# Reading a nanobody interface on Som1

The target is the fungal mitochondrial export protein Som1, or possibly one domain of it. Its site combines strands bearing hydrophobic and acidic side chains with an acidic helical stretch.

Target sequence: MAPPIETFHPARLQQHVQHHANGKLRKPPVDLKQCELKELLQYECDLRGPKEDPRSKIVCEPVLRLFRQCANGLMVETTSWEDIHDR

Starting nanobody: DVQLQESGGGSVQAGGSLTLSCTASGLIDKLLLMGWYRQAPGKERELIATISYGGTTKYKDSVQGRFIITRDNTGDNTKSTVTLQMNRLKPEDTAVYYCNTFDTLRKEHTWGQGTRVTVSS

Co-folded model of the target and the binder:
């Protein structure tokens, strides 16, 4: 069983990326809007239908993920963050 | 939420070309994928070309190099038009072609009515 993962609302992503894993603030501060927007188009495959039904099938669908690549080398998935701020 | 309007299609001889067009109207954001699926008689509907808001494309191997998908978004994000240029058509390209939008975050598809393409030998 994997350990629990800390979660937070996507609106807090900008605040969350300001800290290293050890808690120290990044210098200079990261502004995600200044980082380069990158797209990654992938497939995501899932079972469609009840697990017990022999007619259930694995179905793959395209998925678009958005990232910000920053000058300091930081790469952050921003798919949900972009959705909120692109409204 | 998104409404689709398709145009194009028809019959051509093998080696010919056709252009399909699809306009999506409504709220168009960075996550909305657009593209075409096709369904030949007796076969499952298959994805043939996808294009993102930013212009990233993917093609099914059998159409790679022959089909070109492009996308034009309005600046106010209320319309996107995708165009599928189909070149060097083969009889096996005969199918009903469906315009599709896919909101990948919400897992929501919207389908067009379908456009028949017939390629004669």
């Amino acid at each position: 069983m994997a350990p629990p993962i800390e979660t937070f609302h996507p609106a807090r992503l900008q605040q969350h990326v300001q800290h290293h894993a050890n808690g120290k603030l990044r210098k200079p501060p990261v502004d995600l809007k200044q980082c380069e927007l990158k797209e990654l188009l992938q497939y995501e495959c899932d079972l469609r239908g009840p697990k017990e039904d022999p007619r259930s099938k694995i179905v793959c669908e395209p998925v678009l993920r958005l990232f910000r690549q920053c000058a300091n080398g930081l790469m952050v998935e921003t798919t949900s963050w972009e959705d909120i701020h692109d409204r | 939420d998104v409404q689709l309007q398709e145009s194009g299609g028809g019959s051509v001889q093998a080696g010919g070309s056709l252009t399909l067009s699809c306009t999506a109207s409504g709220l168009i954001d960075k996550l909305l994928l657009m593209g075409w699926y096709r369904q030949a008689p007796g076969k499952e509907r298959e994805l043939i070309a996808t294009i993102s808001y930013g212009g990233t494309t993917k093609y099914k191997d059998s159409v790679q190099g022959r089909f070109i998908i492009t996308r034009d978004n309005t600046g106010d994000n209320t319309k996107s038009t995708v165009t599928l240029q189909m070149n060097r058509l083969k009889p096996e390209d005969t199918a009903v072609y469906y315009c599709n939008t896919f909101d990948t975050l919400r897992k929501e598809h919207t389908w067009g009515q379908g456009t028949r393409v017939t390629v004669s030998s």

All structures and changes in binding here are computed, not measured. Numbering is sequential along each chain rather than by an antibody scheme. Replacements are always in the binder, mostly in its three binding loops, CDR1 to CDR3. Each design is compared with the baseline, the best so far, and its replacements are kept only if it becomes the new baseline.

## K58L and F102Y

What follows from changing CDR2 and CDR3 together?

The pair is predicted to strengthen binding and becomes the baseline. L58 packs against target L41 and Y43 as lysine did, without bringing a charge. Y102 keeps phenylalanine's packing on target E61 and P62 and adds a hydrogen bond to E61. Either could outweigh the lost salt bridge between binder E44 and target K57.

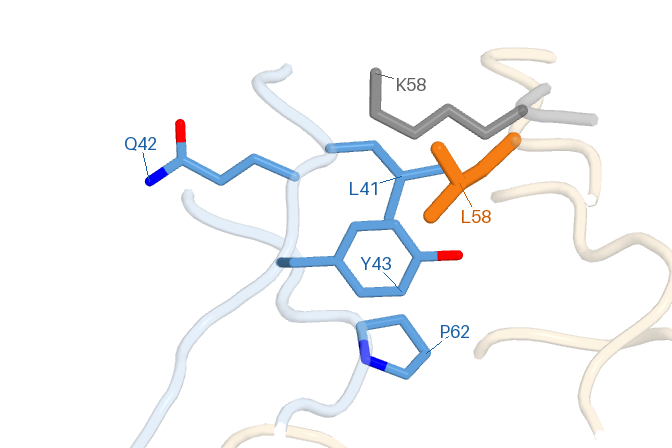
K58L beside target L41, Y43 and P62, with the old side chain gray, the new one orange and target residues blue. Here and below, any dashes link polar atoms that lie close in one sampled model; the discussion ignores those that don't recur across predictions.

## L33W, S52Q and L58N

How do two larger side chains and an asparagine fare?

They are predicted to be very damaging, leaving no reliable pose. Binder L33 had rested on target L41, P62 and L64, and S52 had hydrogen-bonded to target E39. Larger residues may crowd this area, while N58 offers less hydrophobic surface.

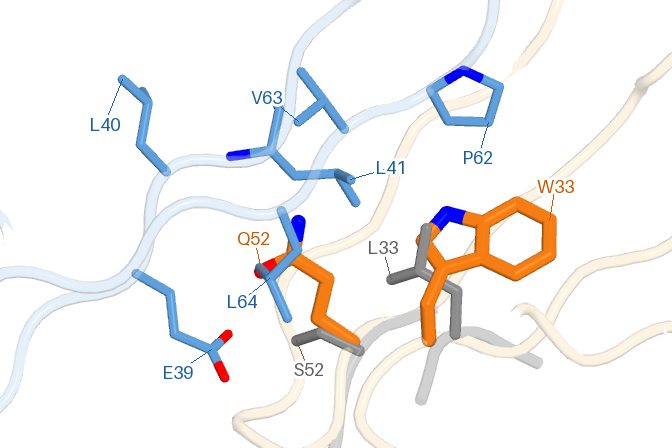
L33W and S52Q laid onto the earlier pose, near target E39, L41, P62 and L64.

## T104L and R106E

Does CDR3 take to leucine and glutamate?

Predicted binding weakens sharply. L104 packs on target V63 and L64 but lacks threonine's hydrogen bond to the L64 backbone. E106 gives up arginine's salt bridge to target D83, an acid it would tend to repel.

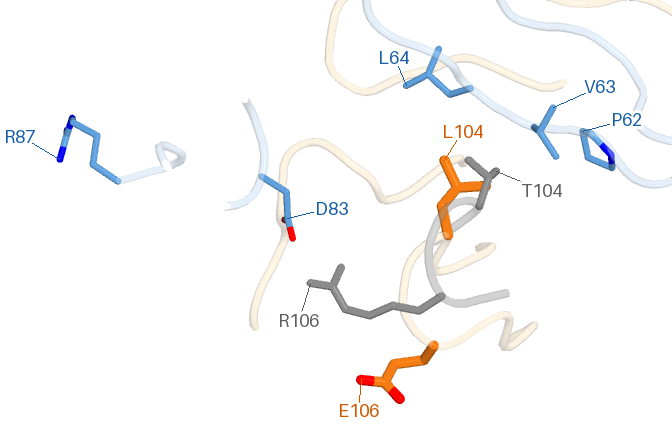
T104L and R106E with target V63, L64, D83 and R87.

## T104G and R106K

What about glycine and lysine at those positions?

The result is computed to be unfavorable. G104 loses the hydrogen bond and only grazes target V63. K106 stays positive yet finds no lasting partner, suggesting that charge alone cannot reproduce arginine's bridge to target D83.

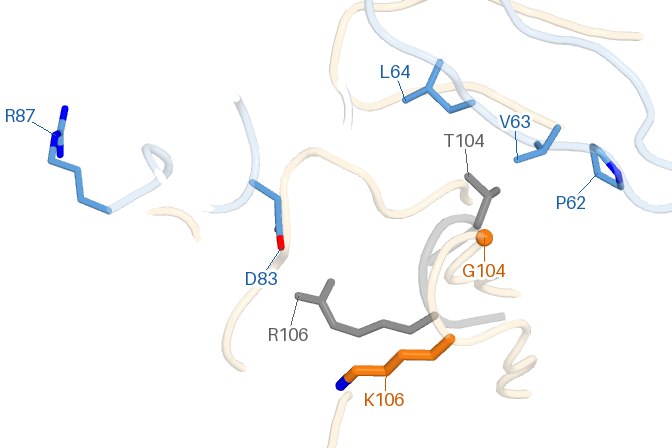
T104G and R106K with target V63, L64, D83 and R87.

## L31R, G55D and Y102F

What happens with a replacement in every loop?

This design is predicted to weaken binding greatly. R31 gains a salt bridge to target D83 but loses leucine's packing on L66 and approaches the like-charged R87. F102 drops the hydrogen bond to target E61, and D55, like glycine, hardly meets target E39.

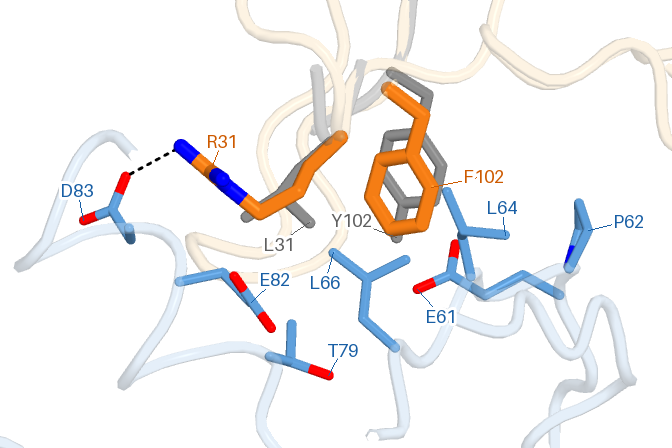
L31R and Y102F with target E61, P62, L66, T79 and D83.

## T56D and Y102E

Is there room for two more acids?

They are computed to be highly unfavorable, and no dependable pose emerges. Binder T56 and Y102 had hydrogen-bonded to target E39 and E61, respectively, so repulsion may replace both bonds.

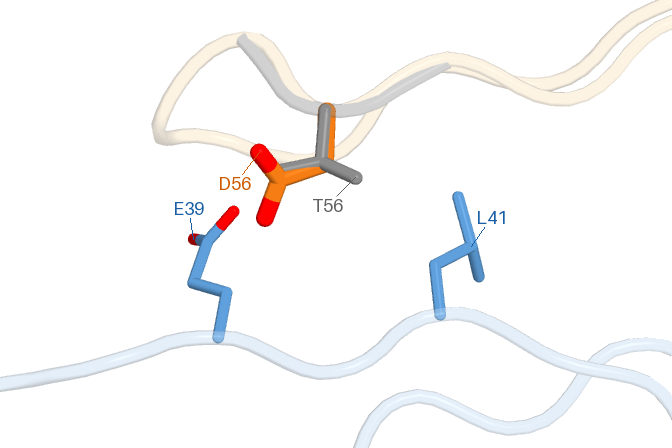
T56D laid onto the earlier pose, beside target E39 and L41.

## K30H, G54N and Y102T

How does this polar trio compare?

It is predicted to be damaging. N54 hydrogen-bonds to target E39, as glycine's backbone already did, and adds packing. H30, like the baseline's lysine, makes little contact. The clearest loss is at T102, which leaves target E61 and only brushes P62.

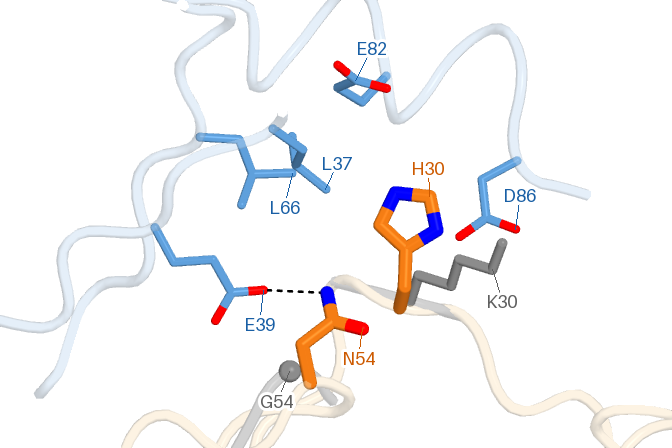
K30H and G54N with target L37, E39, E82 and D86.

## S52H and Y102D

What do histidine and aspartate bring?

The predicted damage is severe, with no trustworthy pose. Histidine may be too large for serine's place between target E39 and L64, and D102 would face the negative target E61.

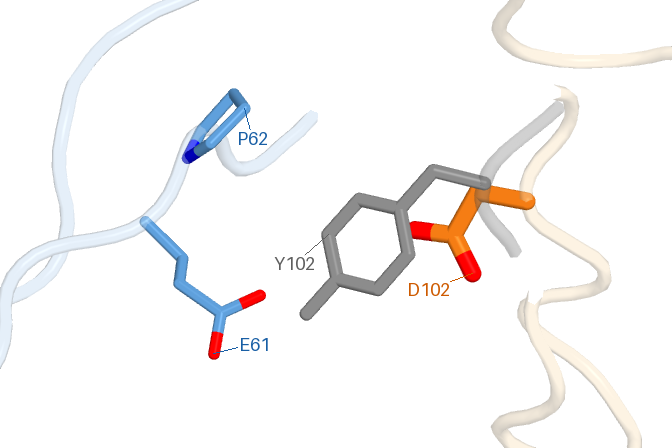
Y102D laid onto the earlier pose, beside target E61 and P62.

## Y53P and Y102G

What comes of exchanging two tyrosines?

The exchange is predicted to weaken binding. P53 gains packing on target L64, where tyrosine had only skimmed E39. That apparently cannot offset G102, which has no side chain to reach target E61 or P62.

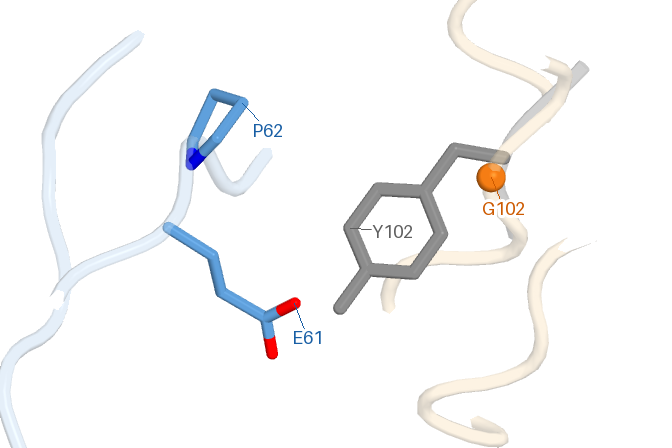
Y102G beside target E61 and P62.

## L33A, T104D and L105F

How does the interface respond to this set?

It is computed to be very unfavorable, and the pose becomes uncertain. Alanine would shrink binder L33's hydrophobic contact, and aspartate lacks the hydroxyl T104 offered the target backbone. F105 adds bulk where leucine met target D83.

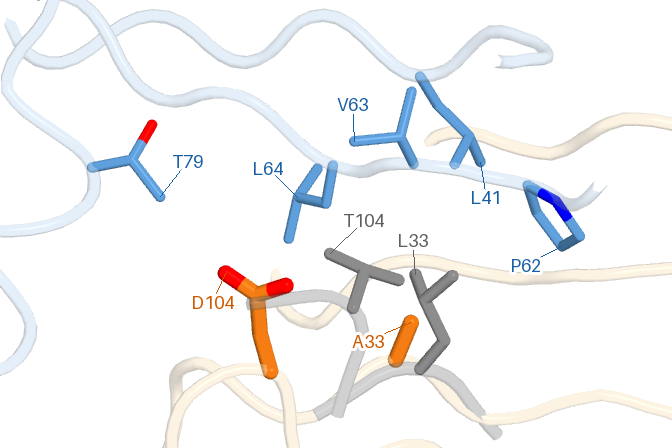
L33A and T104D laid onto the earlier pose, near target L41, P62, V63 and L64.

## L31N, T56L and Y102L

What is the effect of one asparagine and two leucines?

They are predicted to be tolerated, with binding about level, so the baseline stays. N31 and L102 touch the target only lightly, and L56 trades its hydrogen bond to target E39 for packing. Binder K30 gains packing on target L37 and a salt bridge to D86, perhaps compensating. Neither L31 nor Y102 appears indispensable.

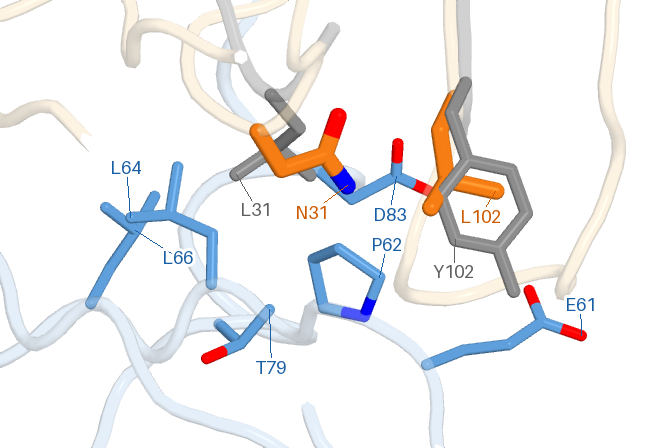
L31N and Y102L with target E61, P62, L66, T79 and D83.

## S52L and G54R

How does a bulkier CDR2 perform?

Binding is predicted to weaken. R54 adds a salt bridge to target E36 and a hydrogen bond to the L37 backbone. However, L52 cannot make serine's hydrogen bond to target E39, and binder T56 loses its own. Those bonds may matter more than the additions.

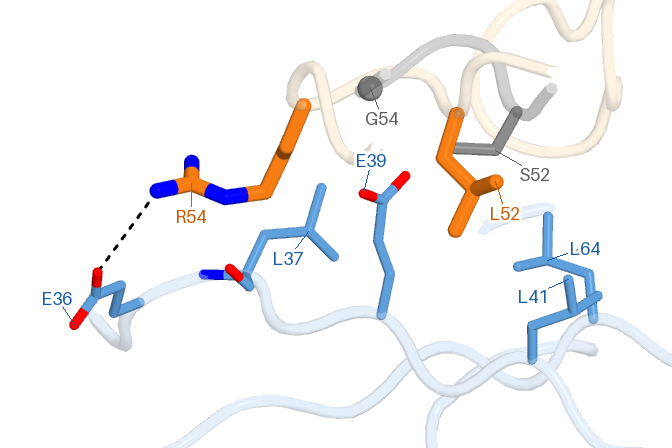
G54R and S52L with target E36, L37, E39 and L64.

## Y53G, L58Q and Y102D

Where do glycine, glutamine and aspartate lead?

The combination is predicted to be deeply damaging and yields no credible pose. Binder Y53 had little contact to lose. Likelier causes are a polar Q58 against target L41 and Y43, and an acid again facing target E61.

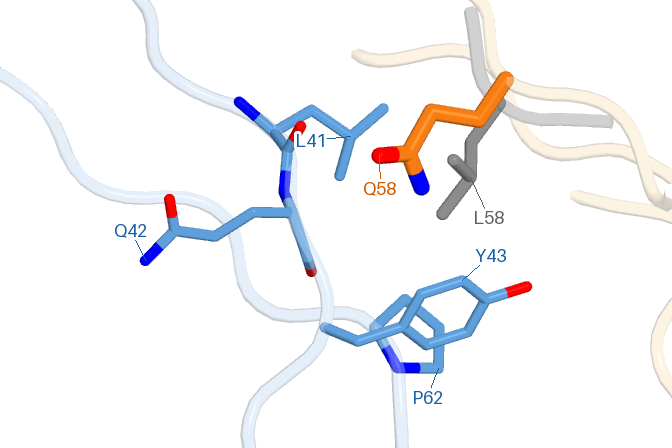
L58Q laid onto the earlier pose, near target L41, Y43 and P62.

## L31F, T50R and R106E

What if an aromatic ring accompanies two changes of charge?

Predicted binding weakens drastically, and the binder cannot be placed reliably. F31 may crowd target L66 and T79. R50 puts a long, charged chain where threonine just reached target L41 and P62, and E106 forfeits the bridge to target D83.

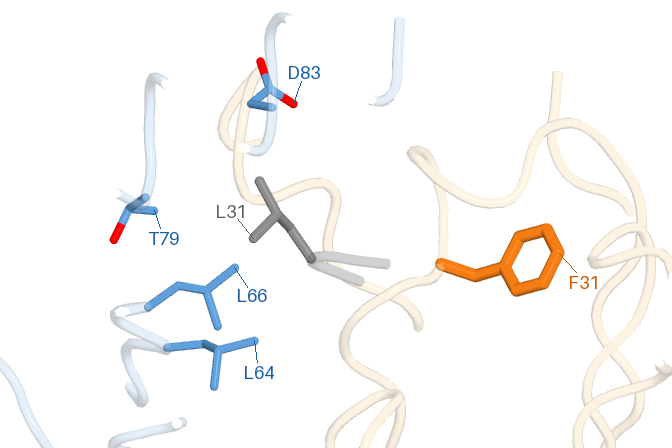
L31F laid onto the earlier pose, near target L66, T79 and D83.

## K30R and L31A

How do these CDR1 neighbors fare?

They are computed to be strongly unfavorable. R30 gains packing on target L37 and a salt bridge to D86, but A31 gives up leucine's packing on target L66, T79 and D83. Binder Y102 also loses its packing. Since N31 was tolerated with similarly light contact, the contacts do not fully explain the drop.

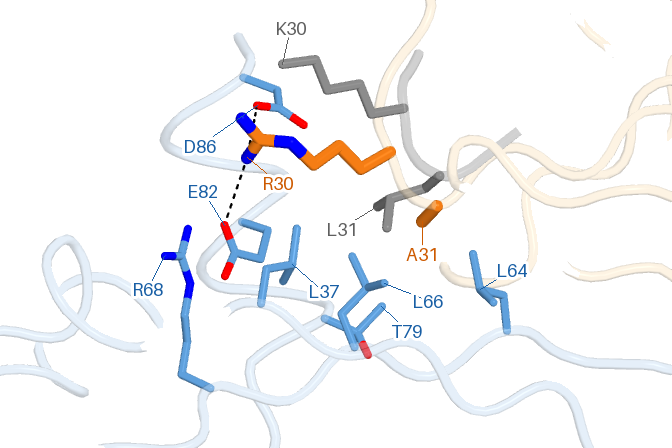
K30R and L31A with target L37, L66, T79 and D86.

## S52Y, L58G and Y102F

What results from two aromatics and a glycine?

A large weakening is predicted, without a convincing pose. Y52 may overfill serine's space by target E39, G58 has no side chain to pack on target L41 and Y43, and F102 lacks tyrosine's hydroxyl.

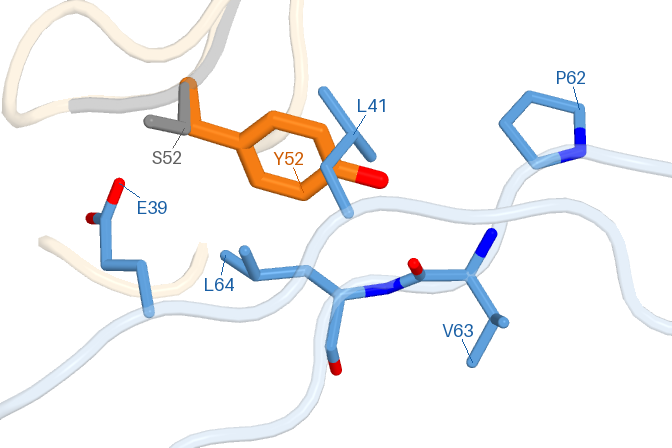
S52Y laid onto the earlier pose, near target E39, L41 and L64.

## D29S, L31I and Y53S

What do two serines and an isoleucine do?

They are predicted to be advantageous and form the new baseline. Binder D29 had bridged to target R87 but sat near the like-charged D83 and D86, whereas S29 hydrogen-bonds to both acids. I31 keeps packing on target T79 and D83, though not L66, and S53 remains peripheral. Binder K30 gains a salt bridge to target D86. Relief of repulsion is a plausible cause, but no replacement is tested alone.

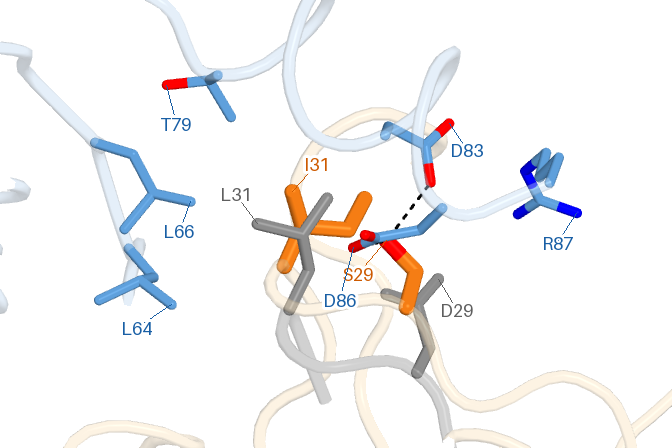
L31I and D29S with target T79, D83, D86 and R87.

## S29D, L33F and T50E

How does the baseline take two acids and a phenylalanine?

The design is computed to be highly unfavorable and has no reliable pose. D29 again brings negative charge toward target D83 and D86, but earlier designs held a pose with it. That points to F33 crowding target L41 and L64, or E50 placing charge beside L41 and P62.

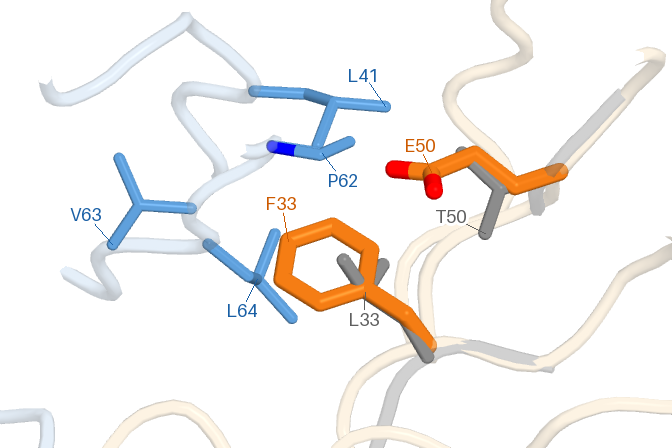
L33F and T50E laid onto the earlier pose, near target L41, P62 and L64.

## I31L, D103V and L105V

What is the outcome of three aliphatic replacements?

They are predicted to be damaging. V103 loses aspartate's salt bridge to target R87. L31 shifts its packing from target T79 to L66, and V105 from target S80 to T79, while binder S29 loses its hydrogen bond to D83. The polar losses may explain the decline.

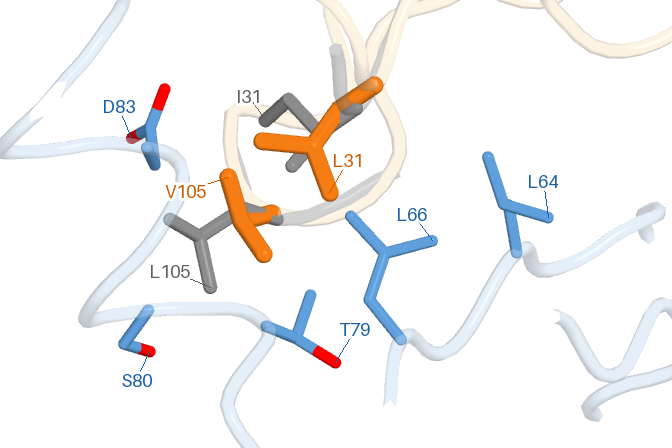
I31L and L105V with target L66, T79, S80 and D83.

## What Som1 wants from a binder

The best design carries D29S, L31I, Y53S, K58L and F102Y. It is predicted to bind far better than the starting nanobody, and its modelled interface is moderately confident.

Final sequence: DVQLQESGGGSVQAGGSLTLSCTASGLISKILLMGWYRQAPGKERELIATISSGGTTLYKDSVQGRFIITRDNTGDNTKSTVTLQMNRLKPEDTAVYYCNTYDTLRKEHTWGQGTRVTVSS

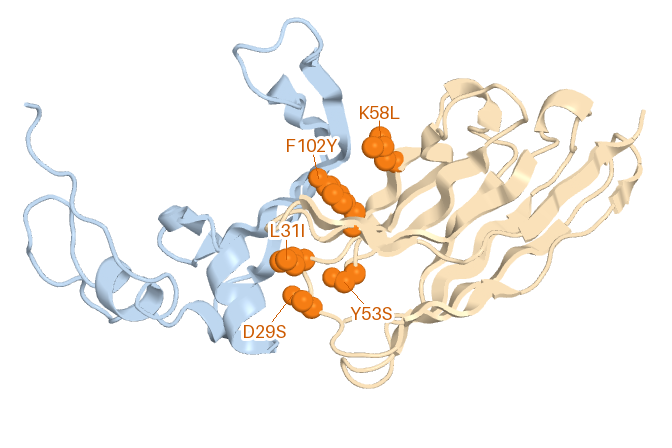
The final complex, with the target pale blue, the binder pale orange and side chains that differ from the start as orange spheres.

Replacements always came in groups, so preferences at single positions are inferences.

Along the strands, the predictions favor leucines at binder positions 33 and 58, covering target L41, Y43, P62 and L64. They favor compact hydrogen-bond donors for target E39, especially binder S52, supported by G54 and T56. Binder T104 supplies a hydroxyl to the target's L64 backbone. Position 102 does best with tyrosine against target E61, though leucine is tolerated in one combination.

At the helix, the predictions favor a neutral donor at binder position 29 and a medium-sized residue such as isoleucine at 31. Binder K30 and R106 pair with target E82, D86 and D83, while binder D103 pairs with target R87.

They disfavor acids at binder positions 56, 102 and 106, charge at 50, larger residues at 52, and either aromatics or alanine at 31 and 33. An extra salt bridge does not ensure stronger predicted binding when existing packing or hydrogen bonds are lost.